# A nanobody against an HpcH/HpaI aldolase/citrate lyase domain

This site poses the problem of gripping a surface with few polar side chains to hold. A strand, a loop and a helical stretch present mostly small or hydrophobic residues, with a histidine and an aspartate to one side. A binder has to cover the nonpolar surface while accounting for whatever polar groups it takes out of water.

The target is a bacterial HpcH/HpaI aldolase/citrate lyase domain-containing protein, possibly just one domain of it, and the binder is a nanobody (VHH). All structures and binding outcomes here are computational estimates, and none has been measured.

Target sequence: MELRPNRVKRKLAAGENAIVVSGLVHADAIDAFGPIGADGIWLEGEHGGVDAAELGNLTRACDIWGMTSVARINANDQGLIYRTLDRGAQGIVVPHVNNRSEVQNVIAGGKFPPIGKRGYFPSRQSYGVNDFYEQANNETLLVV

Starting nanobody: EVQLVESGGGLVQAGGSLRLSCVASGINLGTAYMAWYRQPPGNERDWVASIFGDLTAYADSVKGRFTVSRDNAKNTLYLQMNSLEPEDTATYYCWDIQRYIWGQGTLVTVSS

This is the structural model for those sequences.
Amino acid sequence: MELRPNRVKRKLAAGENAIVVSGLVHADAIDAFGPIGADGIWLEGEHGGVDAAELGNLTRACDIWGMTSVARINANDQGLIYRTLDRGAQGIVVPHVNNRSEVQNVIAGGKFPPIGKRGYFPSRQSYGVNDFYEQANNETLLVV
Amino acid sequence: EVQLVESGGGLVQAGGSLRLSCVASGINLGTAYMAWYRQPPGNERDWVASIFGDLTAYADSVKGRFTVSRDNAKNTLYLQMNSLEPEDTATYYCWDIQRYIWGQGTLVTVSS
Repeated sequence: MELRPNRVKRKLAAGENAIVVSGLVHADAIDAFGPIGADGIWLEGEHGGVDAAELGNLTRACDIWGMTSVARINANDQGLIYRTLDRGAQGIVVPHVNNRSEVQNVIAGGKFPPIGKRGYFPSRQSYGVNDFYEQANNETLLVV
Repeated sequence: EVQLVESGGGLVQAGGSLRLSCVASGINLGTAYMAWYRQPPGNERDWVASIFGDLTAYADSVKGRFTVSRDNAKNTLYLQMNSLEPEDTATYYCWDIQRYIWGQGTLVTVSS
């Protein structure tokens, strides 16, 4: 089984524009928007109303509608990065990254070995996926 | 205070038309993510249509018959319902999906 594709990352890699919409902070609001659709949904955890307890439901709603979940977190913290990815986010926006060491910290939290140091925890994204570490490293979008 | 008030429901014969209105106060509909839902008697709420800016989407059961539109000067959302069928009988709600605010609903009854 293949890992669910990151639509935003793949469009950007193809040189295309990707449309990411914000302001939807409930899963059933994402469902109501889904038929209109976009490439991604911006889940604002630094400055917005996205509740960390709801993150798994929000990313499920994005997955149902084939939209990339891009979560903005409030700190460059490896634990926060991989826990957010473990809840199903396909992209992470990390604030206040200003030098190489801080970029390396984002990569360490967001990518599996050999690229980073992200630890494995069984989550819905990995179930039935062959070569999950490699596929996740290819699909996960890290933004600084 | 944000409010959505639906109107325009009533009794109509199959094949007829109605236009529902949703008047908004306390928000700007021009920038809102809005939807129409309906709840048939004894059933769950079901999605009808969504609008964001100039973009729209419709449930398959209403495509080609229903049109959602907006009048920004009146801060009013519309649902034009044509070629009505008895299966369209429901209470119709407008919903600000971003703010999670529902109107009170307006009943549409389509007789055969």

Numbering runs sequentially along each chain and follows no antibody scheme. At the start, the nanobody's CDR1 lies against target S22, L24 and F33, CDR2 covers target A32, F33, P35 and I36, and CDR3 runs from target G23 to F33. Two framework residues also take part, with binder Y37 on target A32 and binder W47 on target P35.

Every substitution is in the binder. Each variant is built on and compared with the reference, meaning the best design so far, which is initially the starting nanobody.

## Q98L+Y100K

Both positions are in CDR3. Binder Q98 rests on target G23, while binder Y100 lies against target H26 and D28 and hydrogen-bonds to that aspartate.

The pair is predicted to be severely damaging and is dropped. The model cannot place the variant with confidence, so there are no new contacts to read. Lysine could in principle pair with target D28, but it lacks the tyrosine's flat ring, and leucine removes a polar group beside the target loop. Either change could be responsible.

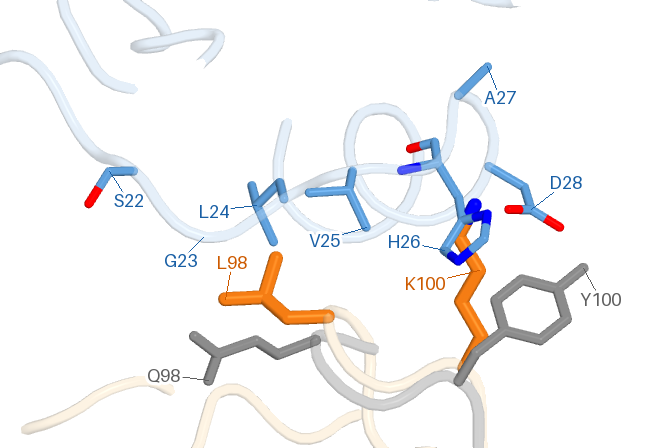
Q98L+Y100K overlaid on the reference pose near target G23, H26 and D28, with old side chains gray, new ones orange and target residues blue. In every panel, a dashed line is a polar contact in that particular model; the text follows the consensus of the predictions, so the two can differ.

## T56A+Q98L

Binder T56, in CDR2, only grazes target I36. Binder Q98 contacts target G23.

By the model, this variant is far less likely to bind, and the reference stands. No reliable complex emerges. Q98L is common to both variants so far, which casts suspicion on it, but an effect of T56A on the shape of CDR2 cannot be excluded.

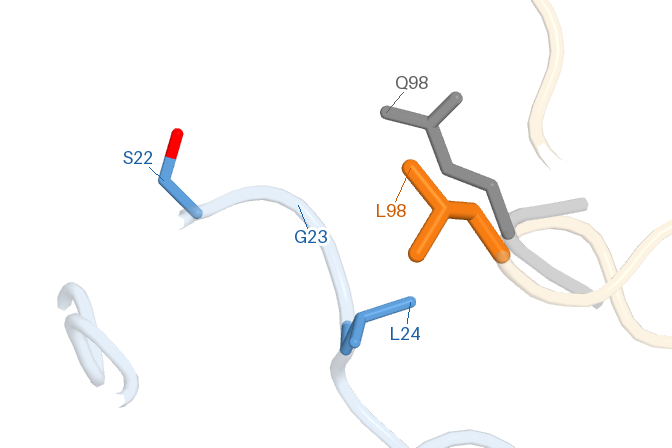
Q98L overlaid on the reference pose beside target S22, G23 and L24.

## L55F+A57S

In CDR2, binder L55 leans on target I36, and binder A57 sits against target P35 and I36.

The prediction is a large loss, with no trustworthy pose, so neither substitution is kept. Phenylalanine may be too bulky for the leucine's place, or serine may bring an unpaired hydroxyl against two nonpolar side chains.

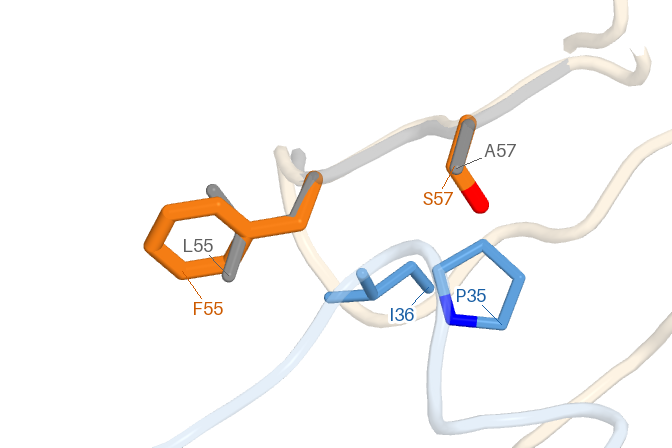
L55F+A57S overlaid on the reference pose at target P35 and I36.

## L55Y+Y100L

Binder L55 covers target I36, and binder Y100 supplies a ring against target H26 and a hydrogen bond to target D28.

Binding becomes much less likely in the model, which finds no convincing arrangement, and the variant is discarded. Leucine cannot make the tyrosine's hydrogen bond, and position 55 again receives a rigid ring. Both are plausible costs that this pairing cannot separate.

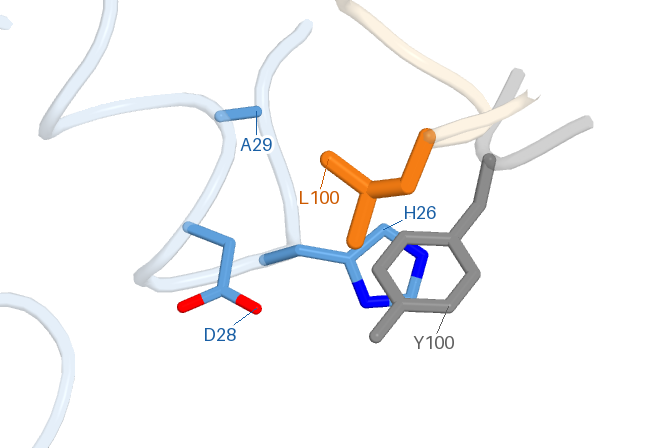
Y100L near target H26, D28 and A29.

## F52M

Binder F52, in CDR2, packs against target F33, one aromatic side chain on another.

Methionine is predicted to be highly damaging on this reference and is not adopted. The pose becomes uncertain. Since the side chain stays hydrophobic, the cost may come from exchanging a rigid ring for a flexible chain among these particular neighbors.

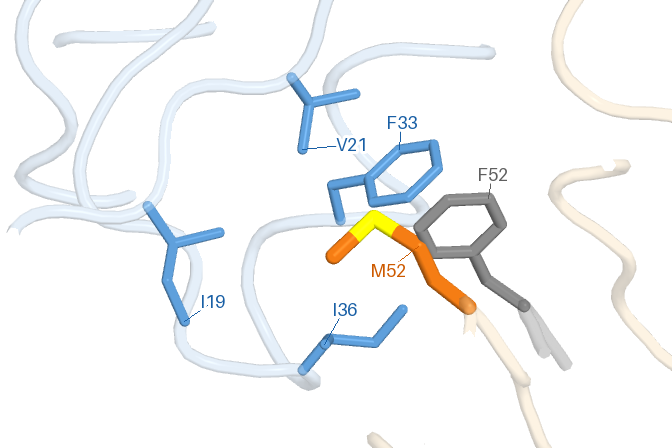
F52M among target I19, V21, F33 and I36.

## F52Y

This substitution adds a hydroxyl to binder F52, whose ring meets target F33.

The model rates the variant far less likely to bind and gives it no dependable pose, so phenylalanine stays. One reading is that the hydroxyl points into nonpolar surroundings, where it would shed water without gaining a partner.

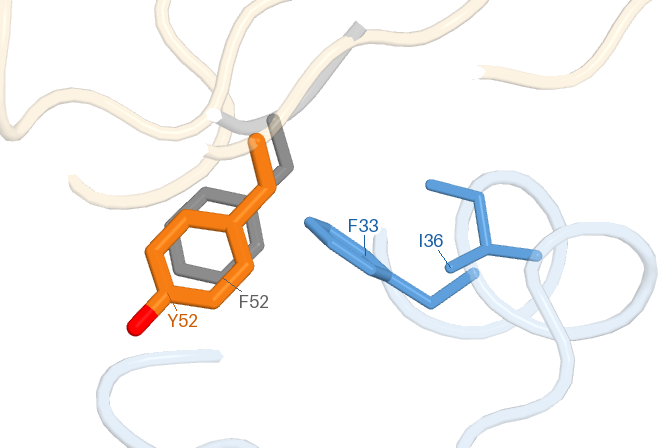
F52Y beside target F33 and I36.

## Y33F

Binder Y33, in CDR1, hydrogen-bonds to the backbone of target S22 and packs against target L24 and F33.

Removing its hydroxyl is predicted to be advantageous, and Y33F becomes the reference. The new phenylalanine keeps target L24 and F33 and adds target V21. The hydrogen bond is gone, as is the contact between binder Q98 and target G23. That bond may not have repaid the cost of burying the hydroxyl, leaving a wholly nonpolar side chain better suited to this patch.

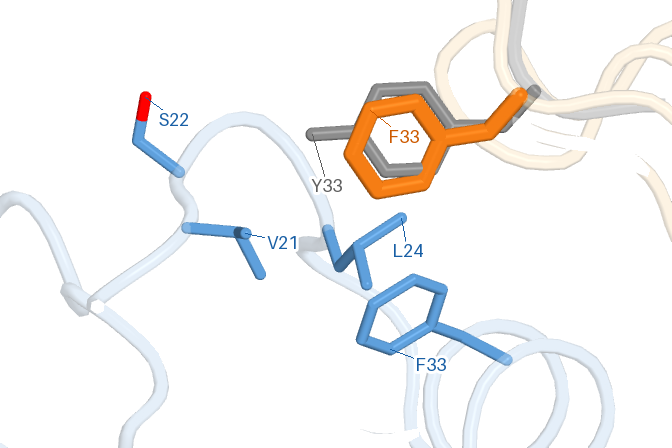
Y33F among target V21, S22, L24 and F33.

## F52Q+Y100H

Binder F52 lies on target F33. Binder Y100 contacts target H26 and hydrogen-bonds to target D28.

Together the substitutions are predicted to do heavy damage, and the Y33F reference holds. No confident structure is available to explain it. Glutamine puts a polar amide on hydrophobic surface, while histidine is shorter than tyrosine and may not reach the aspartate.

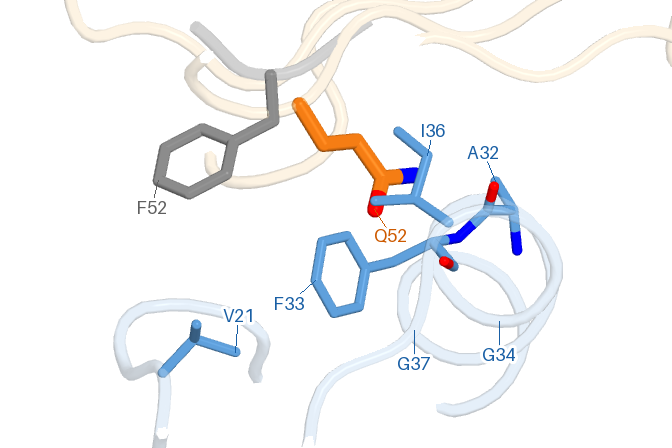
F52Q overlaid on the reference pose near target V21, F33 and I36.

## F52M+A57E

Binder F52 touches target F33, and binder A57 tucks against target P35 and I36.

This variant is much less likely to bind, by the model, and is set aside without a credible pose. F52M was already costly on the starting design, so glutamate cannot take sole blame. Even so, a larger, charged side chain seems a poor match for proline and isoleucine.

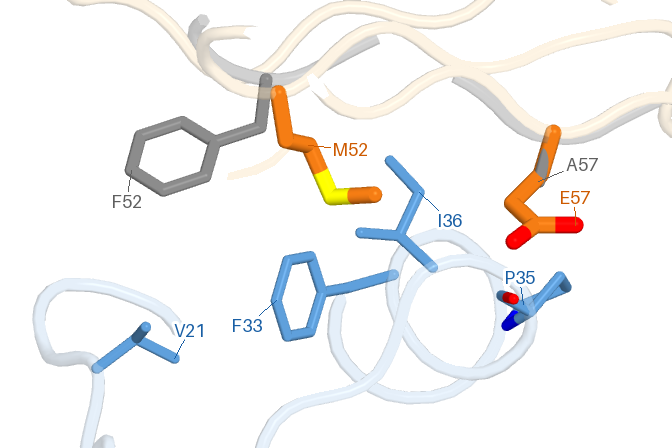
F52M+A57E overlaid on the reference pose near target V21, F33, P35 and I36.

## S50Y+W95F

Binder S50, in CDR2, hydrogen-bonds to the backbone of target A32 and touches target I36. Binder W95, in CDR3, spans target D28, A29 and A32.

The predicted damage is severe, the docking is unreliable, and both original residues stay. Tyrosine probably cannot reproduce the serine's short reach to the backbone, and phenylalanine offers the helix less surface than tryptophan. Their separate effects are unknown.

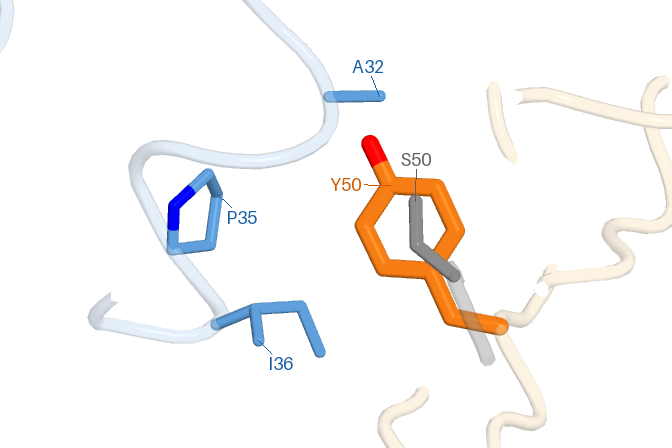
S50Y beside target A32, P35 and I36.

## A57L

The methyl group of binder A57 meets target P35 and I36.

Leucine makes binding far less likely in the model and is rejected. The complex is no longer confidently placed. This substitution stands alone and stays nonpolar, so crowding is the likeliest explanation: CDR2 may lie too close to the helix here for a longer side chain.

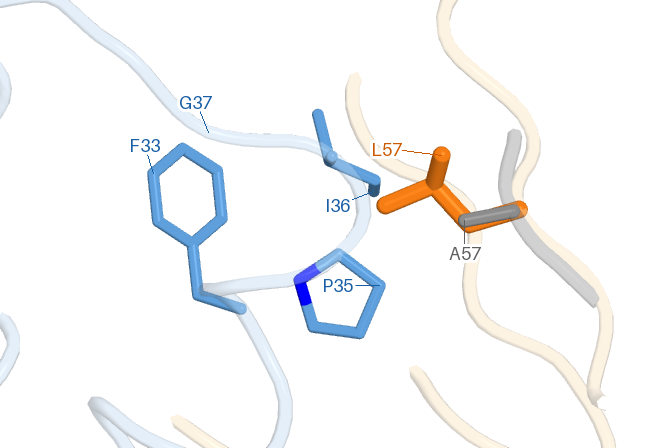
A57L overlaid on the reference pose near target F33, P35 and I36.

## F33A+I97L

Binder F33 covers target V21, L24 and F33. Binder I97, in CDR3, contacts target L24, A29, A32 and F33.

By the model, the pair is more likely to bind, and it becomes the reference. Binder A33 touches only target F33, and binder L97 keeps target A29, A32 and F33 but loses L24. The gains appear elsewhere: binder W47 reaches target A32, binder F52 reaches target V21, and binder Q98 hydrogen-bonds to the backbone of target S22.

Removing the ring may let neighboring residues settle closer and take over its partners. The credit belongs to the pair, since neither substitution is tested alone.

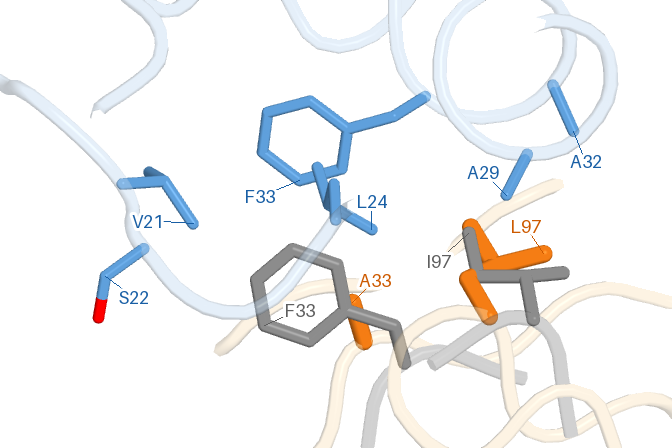
F33A+I97L among target V21, S22, L24, A29, A32 and F33.

## A57V+Y100S

Binder A57 faces target P35 and I36, while binder Y100 engages target H26 and D28.

A steep fall in the predicted likelihood of binding leaves the reference unchanged, and the variant has no reliable pose. Valine may crowd the helix, as leucine seemed to. Serine retains a hydroxyl but has neither the tyrosine's reach nor its packing surface.

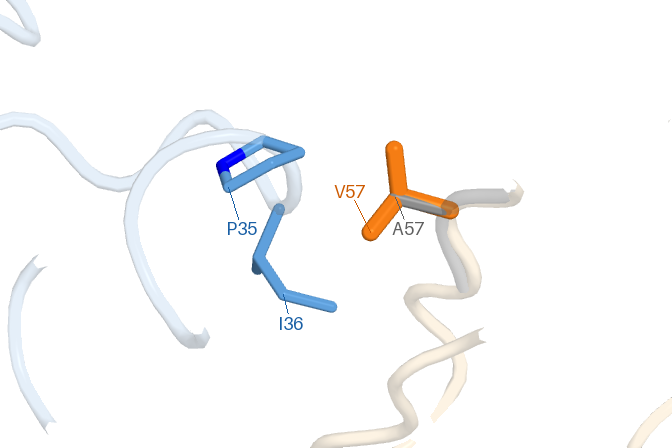
A57V overlaid on the reference pose against target P35 and I36.

## F52V+L55I

Binder F52 now bridges target V21 and F33, and binder L55 rests on target I36.

These substitutions are predicted to be strongly damaging and are not retained. The model cannot settle on a complex. Valine is probably too short to span both partners, and isoleucine's branch near the backbone could also disturb CDR2.

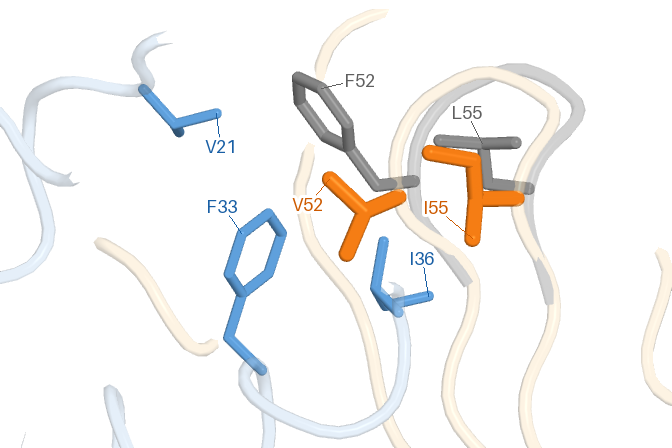
F52V+L55I overlaid on the reference pose near target V21, F33 and I36.

## F52M+T56I

Binder F52 contacts target V21 and F33, whereas binder T56 merely brushes target I36.

The pair is predicted to be tolerated, with no clear gain, so the reference is kept. Methionine holds both target V21 and F33, and isoleucine remains at the fringe of target I36.

F52M alone was highly damaging in the prediction for the starting design. The intervening changes at binder positions 33 and 97 may make it acceptable, or T56I may compensate, and the contacts do not say which. An aromatic ring at 52 is therefore not an absolute requirement.

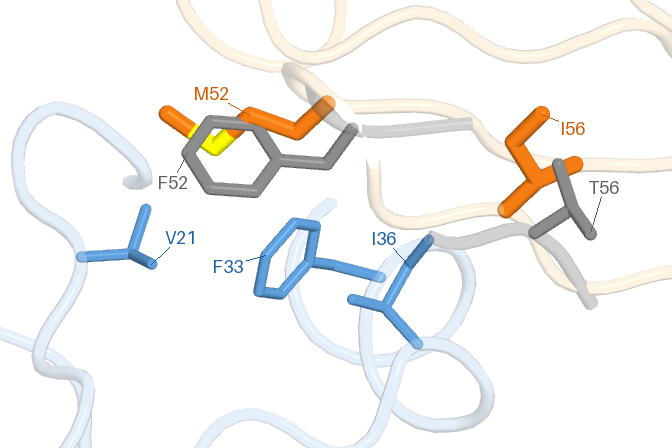
F52M+T56I near target V21, F33 and I36.

## L97R

Binder L97 sits against target A29, A32 and F33, on the nonpolar face of the helix.

Arginine is predicted to be very damaging, with no confident placement, and leucine stays. The likely problem is a long, charged side chain confined among groups that cannot pair with it. Acidic residues nearby on the target apparently offer no rescue.

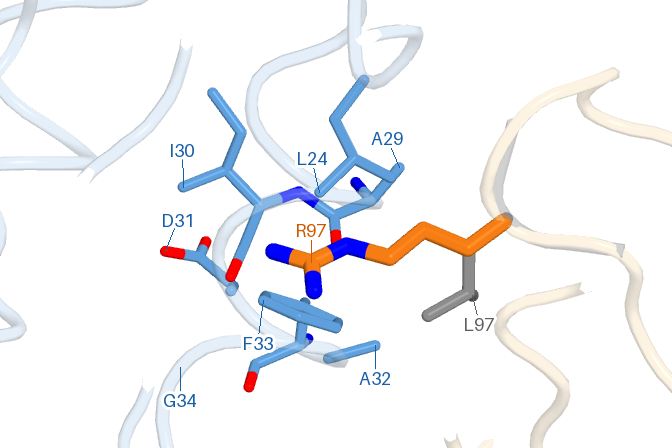
L97R overlaid on the reference pose near target L24, A29, A32 and F33.

## I51N+F52W

In CDR2, binder I51 makes only glancing contact with target I36, and binder F52 packs against target V21 and F33.

The model finds this variant more likely to bind, and it takes over as the reference. Tryptophan keeps target V21 and F33 and extends along the strand to target I19. Asparagine stays marginal to target I36, and binder W47 loses target A32. The wider hydrophobic coverage makes F52W the more plausible contributor, although an effect of I51N is not ruled out.

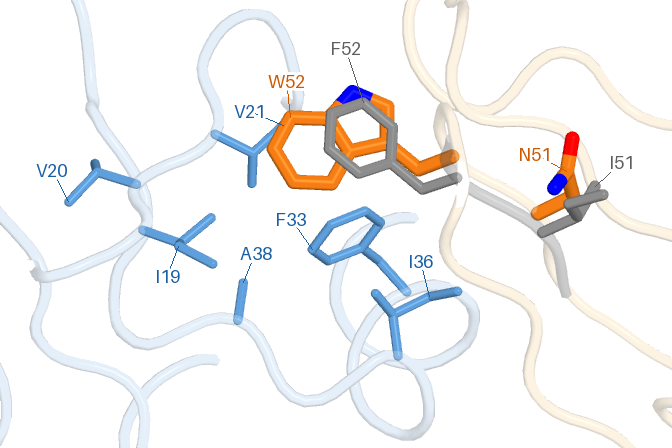
I51N+F52W near target I19, V21, F33 and I36.

## The resulting design

The best design overall carries Y33A+I51N+F52W+I97L, with position 33 having passed through phenylalanine. By the model, it is far more likely to bind than the starting nanobody, and its interface is predicted with confidence.

Final nanobody: EVQLVESGGGLVQAGGSLRLSCVASGINLGTAAMAWYRQPPGNERDWVASNWGDLTAYADSVKGRFTVSRDNAKNTLYLQMNSLEPEDTATYYCWDLQRYIWGQGTLVTVSS

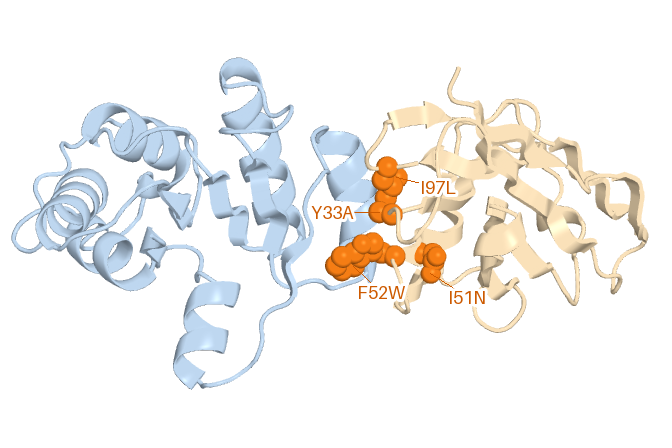
The whole final complex, with the target pale blue, the binder pale orange and side chains that differ from the start as orange spheres.

## What this target wants from a binder

The predictions favor broad hydrophobic coverage of target I19, V21 and F33 from binder position 52. Tryptophan fills that role in the best design, alongside N51 and a small, nonpolar A33. Phenylalanine also serves, methionine depends on context, and variants with tyrosine, glutamine or valine fare badly.

Along the helix, the model favors an aliphatic side chain at binder 97 against target A32 and F33, and alanine at binder 57 against target P35 and I36. The clearest things to avoid, each shown by a single substitution, are arginine at 97, leucine at 57 and tyrosine at 52.

The favored polar contacts are binder S50 to the backbone of target A32, binder Q98 to the backbone of target S22, and binder Y100 to target D28. These residues are worth keeping, together with binder L55 on target I36 and binder W95 across target D28, A29 and A32. Every variant replacing one of them is predicted to be far less likely to bind, though always with a second substitution present. Framework Y37 and W47 complete the interface and remain untested.

Overall, the predictions favor close nonpolar packing around target A32, F33 and I36, with added bulk directed toward the strand and no unpaired polar or charged groups buried against that surface.